# Fitting a two-helix minibinder to a Campylobacter endonuclease

The surface we are looking at combines helices with a neighbouring loop, offering exposed hydrophobic side chains, backbone groups available for hydrogen bonds, and scattered charges. It belongs to a Bsp6I-family type II restriction endonuclease from Campylobacter, and a 79-residue minibinder was modelled with two helices lying across it.

The target sequence, possibly one domain of the enzyme: MAKVKVDFVKIDEARFVEVCRLYFMWKDLNNSIKSWTSRGINIPDVISEQMVCFALNLLWNKGSKGGDATDENGALIEIKATSNYNSDLSSFSPDTKFDRLLFFRLDMQHNFADIYDIGFDGNSFKTLKVNNTQTVADHQAMGRRPRLQLIQIIDKFGIKPLCRIDIVGRNIIK

The starting binder: EEEESEEEMADEFFYSLFSALIRIARRMFQEARENGGGDDAEEEIEEFQEAIQELFQALLLAYLEFREEMEEEEERRRQ

Structure prediction before any mutation:
């Protein structure tokens, strides 16, 4: 198999400012599409992941596969995002592996995102219910992609955000 | 005579591509809705949304990589 190139980079303030500018270009495209359909397009991972990495001082995986981000300890970090503050449906590969699961919860009306640490690693993640009778592990064993509503998990466990990204002001609120 | 940096010309090029993508998406979604109905139109729109999303992400990555290269080249020239 071809070599997987791992290219973890630090997101500095100049890059964060540029990513915030590109967020508004995405928002314009999404609004144009939504004027014609009930569904838009999701925020690109390239935008949400870099914002999270800047906000939490993580290294972003710019290159090939190998996870979304890492920290100074080498933790494998998975990042999920929703463009709807009130609902989500996050899909995971059947063989997903991570040490931390982070969630970017965007409010497009007010242009901010709350960042959550869901508090599960790839092993404890397997115990979560995907429906009344099946767990993540059950779907993984069937080769299916487990899908979870992370907002419901946040509410159920009383998880508070780590921070808020103010996209207009281009700053991080703790 | 007007002089623009390579960076300014590249920014204008990428923003024109983003704008063209928006116009193309608007036109194609409008045509799908006018010509189709029911479930067939919805499936076509979903496939289109996915294609537009992938193209937009590719353009974003290309733009960011270009900006990074231009900033590195500019810094080298100042020495």
């Amino acid at each position: 198999m071809a070599k997987v190139k791992v290219d973890f980079v630090k997101i500095d303030e100049a890059r964060f400012v540029e990513v915030c500018r590109l967020y508004f270009m995405w928002k314009d495209l999404n609004n144009s599409i939504k004027s014609w359909t009930s569904r838009g397009i999701n925020i690109p991972d390239v935008i949400s992941e870099q914002m999270v990495c800047f906000a939490l001082n993580l290294l972003w995986n710019k290159g090939s596969k190998g996870g979304d981000a890492t920290d100074e300890n080498g933790a494998l970090i998975e990042i999920k995002a929703t463009s709807n503050y009130n609902s989500d449906l996050s899909s995971f590969s059947p063989d997903t592996k991570f040490d931390r699961l982070l969630f970017f919860r965007l409010d497009m009306q007010h242009n901010f995102a709350d960042i959550y640490d869901i508090g599960f690693d790839g092993n404890s993640f397997k115990t979560l219910k995907v429906n009344n009778t099946q767990t993540v592990a059950d779907h993984q064993a069937m080769g299916r992609r487990p899908r979870l509503q992370l907002i419901q998990i946040i509410d159920k466990f009383g998880i508070k955000p780590l921070c808020r990204i103010d996209i207009v002001g281009r700053n991080i609120i703790k | 005579e007007e002089e623009e940096s390579e960076e300014e010309m590249a920014d204008e090029f990428f923003y024109s591509l983003f704008s063209a993508l928006i116009r193309i998406a608007r036109r194609m979604f409008q045509e799908a809705r006018e010509n189709g109905g029911g479930d067939d139109a919805e499936e076509e729109i979903e496939e289109f949304q996915e294609a537009i999303q992938e193209l937009f992400q590719a353009l974003l990555l290309a733009y960011l990589e270009f900006r990074e290269e231009m900033e590195e080249e500019e810094e080298r020239r100042r020495q």

All structures here were computed, so every effect on binding is a prediction, not a measurement. Each trial made substitutions in the best design so far and was compared with it.

## Trial 1: R26K

We begin in the binder's first helix, where Arg26 hydrogen-bonded to the target's Ser32 and rested against its Trp36. R26K was predicted to be tolerated, with no gain, so the starting design stayed. Lysine touched both residues without the hydrogen bond, suggesting that the bond mattered little.

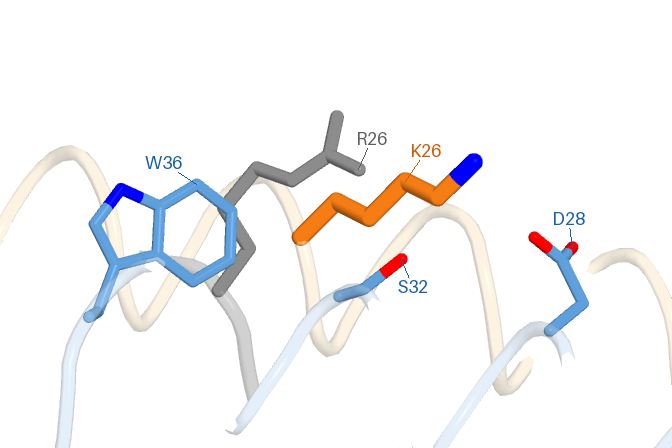
R26K beside the target's Asp28, Ser32 and Trp36, with the old side chain gray, the new one orange and target residues blue. The close-ups each come from a single predicted structure, whose polar contacts are dashed; the text counts only contacts that most of the models share.

## Trial 2: I45V

In the second helix, I45V shortened a side chain that touched the target's Thr37. The prediction was neutral, and isoleucine stayed. Valine made no lasting contact, while binder Gln53 gained a hydrogen bond to the target's Asn42 backbone. Either the Thr37 contact was minor or its loss was offset.

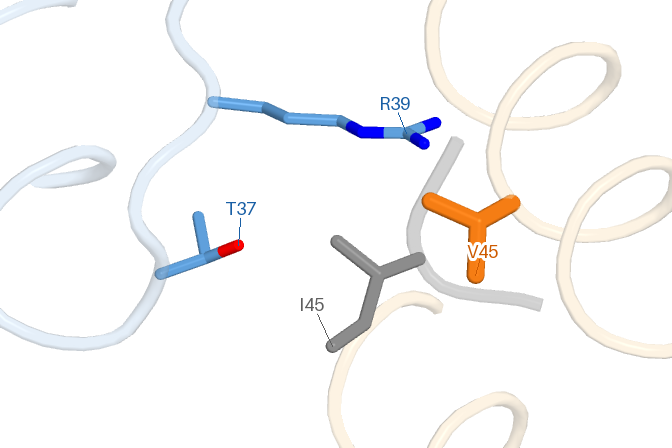
I45V with the target's Thr37 and Arg39.

## Trial 3: L21Y and E46L

L21Y and E46L replaced a residue in each helix, neither in regular contact with the target. The pair was predicted to be tolerated and was not kept. That verdict is doubtful, because the variant could not be placed reliably on the target, leaving no contacts to interpret.

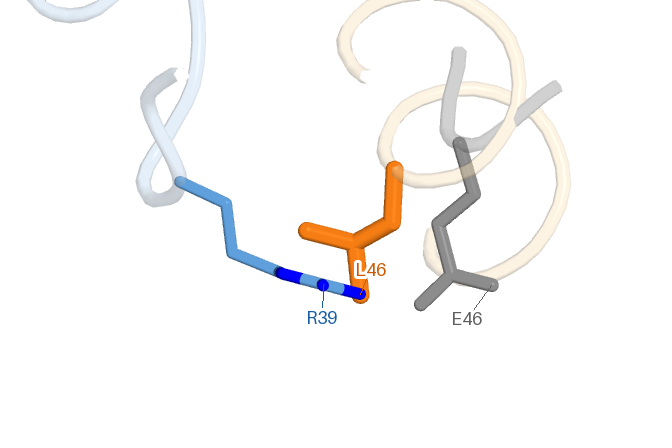
E46L near the target's Arg39, with the variant laid onto the earlier design's pose.

## Trial 4: E46R

E46R reversed the charge of that same Glu46, which had no consistent partner. This too was predicted to be tolerated, leaving the starting design in place. The arginine sat near the target's positive Arg39, and binder Gln49 lost its hydrogen bond to the target's Gly40 backbone. The contacts don't explain why this carried no evident cost.

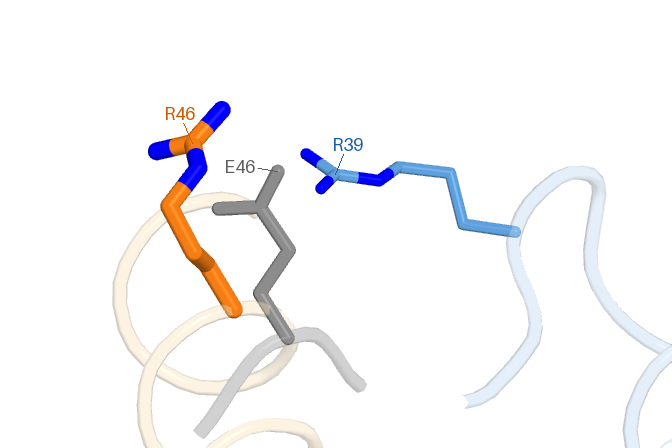
E46R beside the target's Arg39.

## Trial 5: Y15M and L60F

Binder Tyr15 lay against the target's Arg21 and Met25, and binder Leu60 against its Leu22, Pro44, Val46 and Ile47. Together, Y15M and L60F were predicted to be neutral, and neither was retained. Methionine kept only Met25. Phenylalanine gave up Val46 and reached the target's Trp26, while binder Phe56 lost Trp26 and Pro44. Gains and losses may have cancelled.

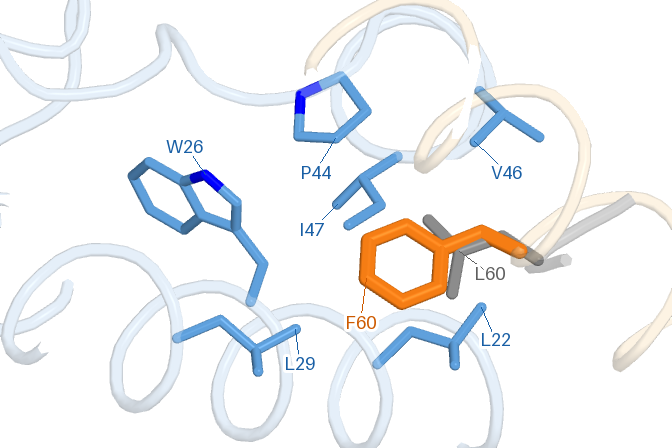
L60F among the target's Leu22, Trp26, Leu29, Pro44, Val46 and Ile47.

## Trial 6: F18Y

F18Y added a hydroxyl to a first-helix ring that touched the target's Met25. It was predicted to be advantageous, and became the best design so far. Tyrosine contacted the target's Met25 and Leu29 and hydrogen-bonded to their backbone, while binder Ala25 and Phe48 met the target's Trp36. The hydroxyl may have helped seat the helix by adding a polar anchor without sacrificing the ring.

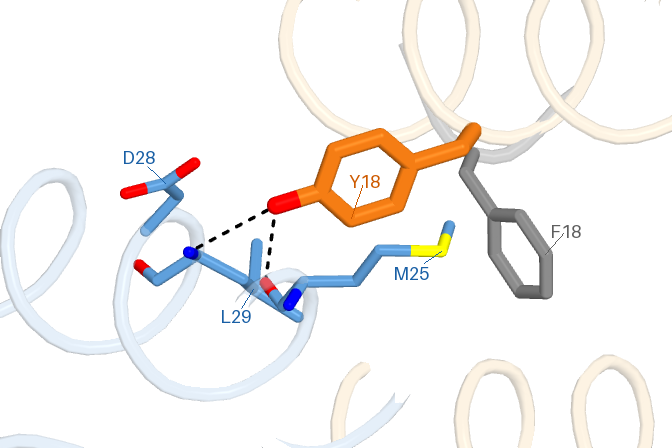
F18Y with the target's Met25, Asp28 and Leu29.

## Trial 7: Q49L and E71R

Q49L and E71R both lay in the second helix, where Gln49 hydrogen-bonded to the target's Arg39 backbone and Glu71 had no stable contact. The combination was predicted to be advantageous, and both were carried forward.

Leucine lay against the target's Arg39 and Ile41. Arginine touched its Ala14 and formed a salt bridge with its Glu18, despite the positive Arg15 nearby. Hydrophobic contact, charge pairing or both could account for the gain.

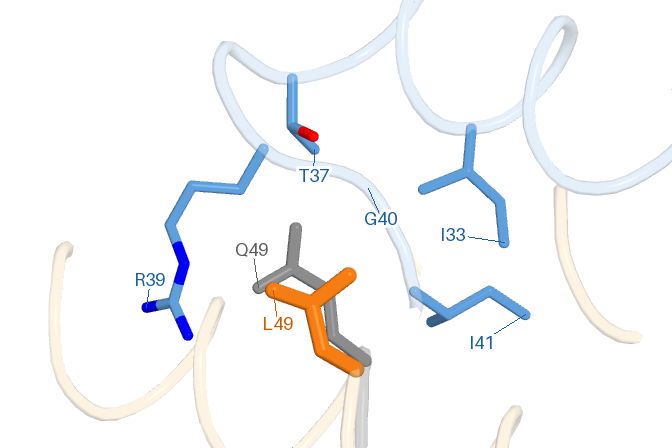
Q49L with the target's Ile33, Thr37, Arg39, Gly40 and Ile41.

## Trial 8: F56I

Now to the middle of that helix, where Phe56 touched the target's Met25, Trp26, Leu29 and Pro44. The prediction for F56I was damaging, so phenylalanine stayed. Isoleucine held on to Leu29 alone. A shorter, branched side chain probably could not span this hydrophobic surface, and contacts gained elsewhere did not compensate.

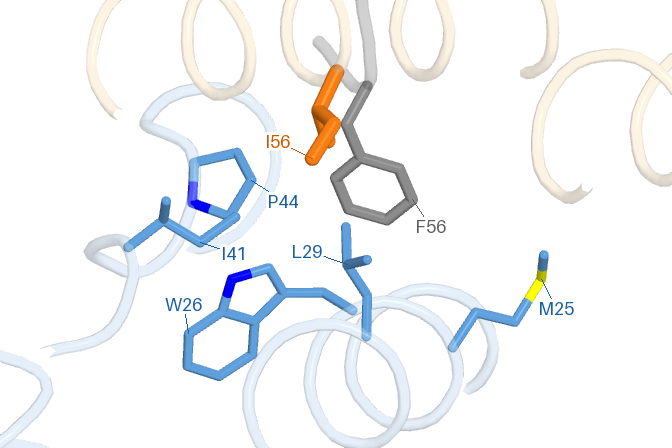
F56I among the target's Met25, Trp26, Leu29, Ile41 and Pro44.

## Trial 9: L60F

L60F returned by itself, replacing the leucine that touched the target's Leu22, Pro44, Val46 and Ile47. This time it was predicted to be advantageous and joined the best design so far.

The ring again traded Val46 for the target's Trp26, taking over Trp26 and Pro44 from binder Phe56. Binder Gln57 and Tyr63 regained hydrogen bonds to the target's Asp45 backbone and Arg21, respectively. The larger side chain probably filled this site better. In trial 5, Y15M or the different background may have masked that benefit.

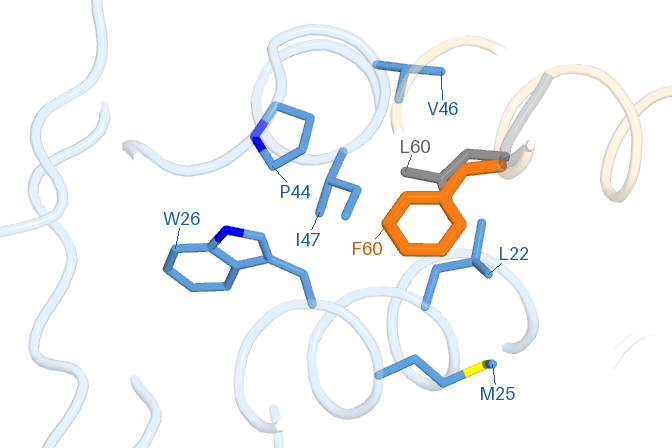
L60F among the target's Leu22, Met25, Trp26, Pro44, Val46 and Ile47.

## Trial 10: E68M

Toward the end of the second helix, Glu68 formed a salt bridge with the target's Arg15. E68M was predicted to be strongly damaging and was discarded. Methionine touched the target's Arg15 and Glu18 but offered no charge, and several first-helix contacts disappeared. Nonpolar contact was apparently a poor replacement for the salt bridge.

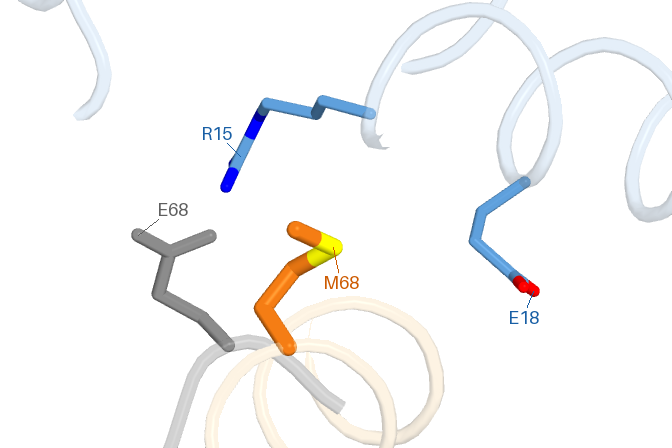
E68M with the target's Arg15 and Glu18.

## Trial 11: I22V and Q53Y

Binder Ile22 touched the target's Trp36, while binder Gln53 only grazed its Ile41 and Asn42. Making I22V and Q53Y together was predicted to be advantageous, and both entered the best design so far.

Valine just brushed the target's Leu29 and Trp36. Tyrosine lay against its Pro44 and hydrogen-bonded to its Asp45 backbone, and binder Tyr18 renewed its hold on Leu29. Aromatic rings sit well against proline, which offers a plausible explanation, but neither substitution was tested alone.

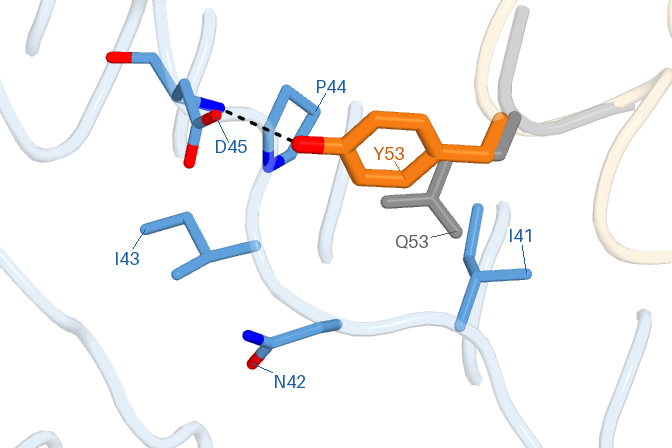
Q53Y along the target's Ile41, Asn42, Ile43, Pro44 and Asp45.

## Trial 12: Q57N and E68M

Binder Gln57 touched the target's Pro44 and Val46 and hydrogen-bonded to the backbone of its Asp45 and Val46. Q57N was combined with E68M, at the salt bridge to the target's Arg15. A strongly damaging effect was predicted, and both were dropped. Asparagine preserved glutamine's contacts, whereas methionine again lost the charge pair. Given trial 10, E68M was the likelier cause.

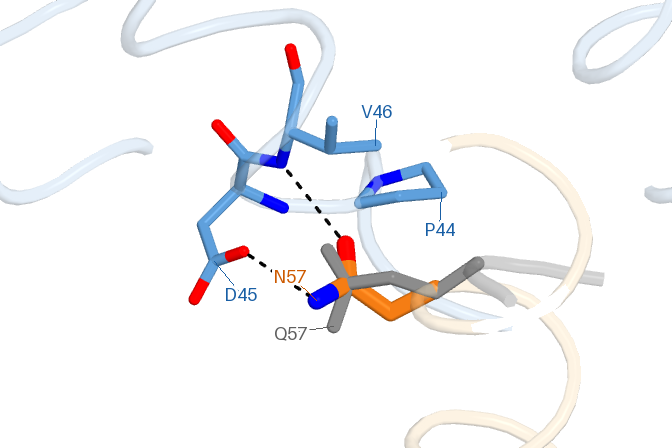
Q57N with the target's Pro44, Asp45 and Val46.

## Trial 13: Y18A and R26Y

In the first helix, Y18A removed the tyrosine bonded to the target's Met25 and Leu29 backbone, and R26Y replaced the arginine against its Trp36. The pair was predicted to be tolerated, though not adopted.

Alanine scarcely reached Leu29, but binder Tyr15 picked up the target's Asp28 and Leu29. The new Tyr26 touched Trp36 and hydrogen-bonded to its backbone. These contacts may have compensated, so Tyr18 looked helpful but replaceable.

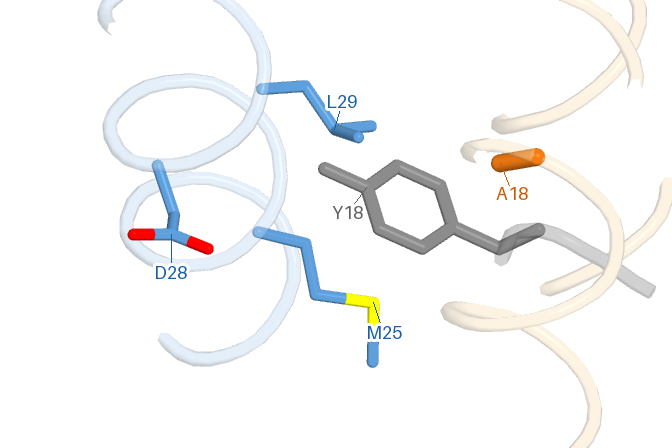
Y18A with the target's Met25, Asp28 and Leu29.

## Trial 14: Q57M and E68L

Q57M and E68L put nonpolar side chains where Gln57 bonded to the target's Asp45 and Val46 backbone and Glu68 paired with its Arg15. This was predicted to be severely damaging, and neither was kept. No trustworthy binding arrangement emerged, so any explanation is tentative. Losing Glu68's charge fits the earlier results, though Q57M may also have contributed.

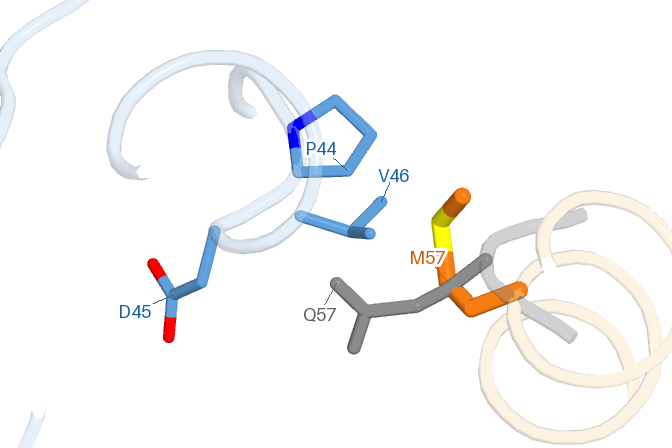
Q57M with the target's Pro44, Asp45 and Val46.

## Trial 15: S5R and L61A

S5R altered a binder loop residue with no persistent contact, and L61A trimmed a second-helix side chain touching the target's Val46. The predicted effect was neutral, and the best design so far stood. Arginine found no partner and alanine only skimmed Val46, suggesting that Leu61 contributed little.

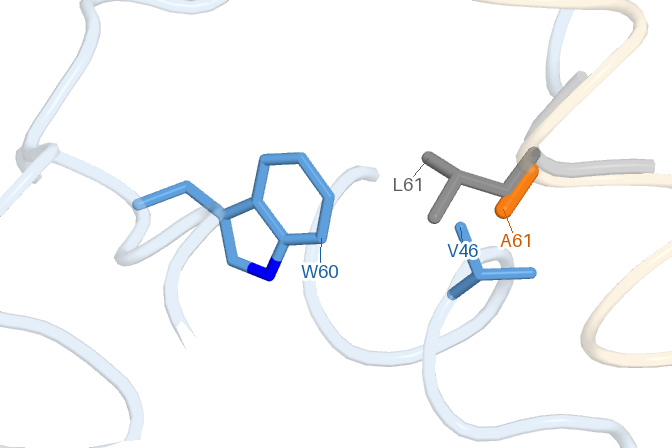
L61A with the target's Val46 and Trp60.

## Trial 16: R33Q

R33Q replaced a first-helix arginine that had begun against the target's Trp36 but no longer held a regular contact. It was predicted to be tolerated and was not taken forward. Glutamine also stayed clear of the target, so this position probably mattered little.

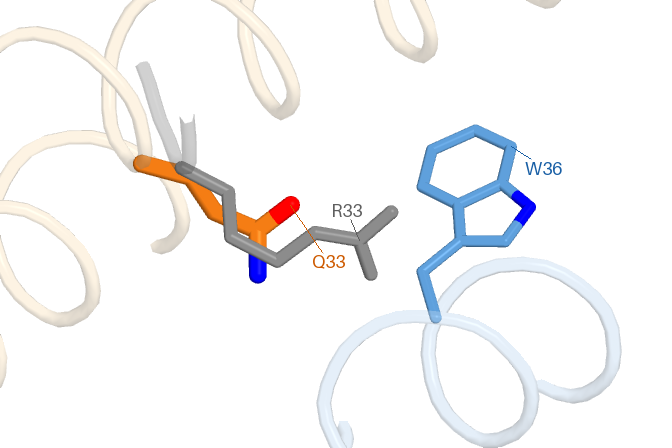
R33Q near the target's Trp36.

## What this target wants from a binder

The overall best design came from trial 11 and carried F18Y, I22V, Q49L, Q53Y, L60F and E71R. It was predicted to bind far better than the start, with a confidently modelled interface.

Its sequence: EEEESEEEMADEFFYSLYSALVRIARRMFQEARENGGGDDAEEEIEEFLEAIYELFQALFLAYLEFREEMREEEERRRQ

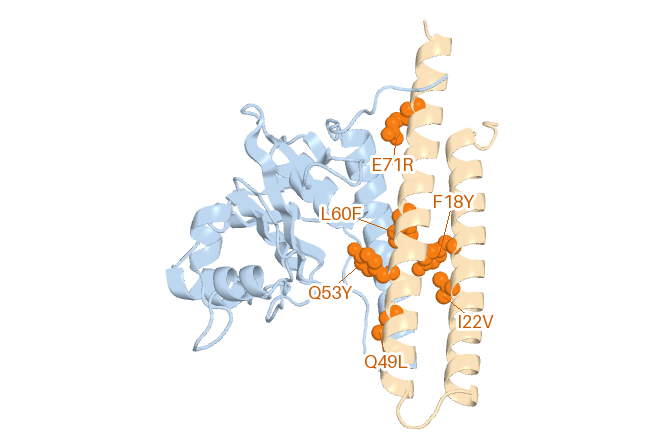
The final complex, with the target pale blue, the binder pale orange and side chains that differ from the start as orange spheres.

The predictions favor an aromatic centre: binder Phe60 against the target's Leu22, Met25, Trp26, Pro44 and Ile47, with binder Phe56 covering its Leu29. They also favor an acidic side chain at binder position 68, facing the target's Arg15. Tyrosine at binder position 18 suited the target's Met25 and Leu29, offering both a ring and a hydrogen bond.

With less certainty, since they arrived in pairs, they favor binder Leu49 against the target's Arg39 and Ile41, binder Tyr53 against its Pro44, and binder Arg71 opposite its Glu18. A side-chain amide at binder position 57 matched the target's Asp45 and Val46 backbone, though its value was never isolated. Binder positions 26, 33, 45, 46 and 61 appeared more forgiving.

The changes to avoid, by these predictions, are swapping the ring at binder position 56 for a smaller branched side chain and, above all, replacing Glu68 with a nonpolar residue.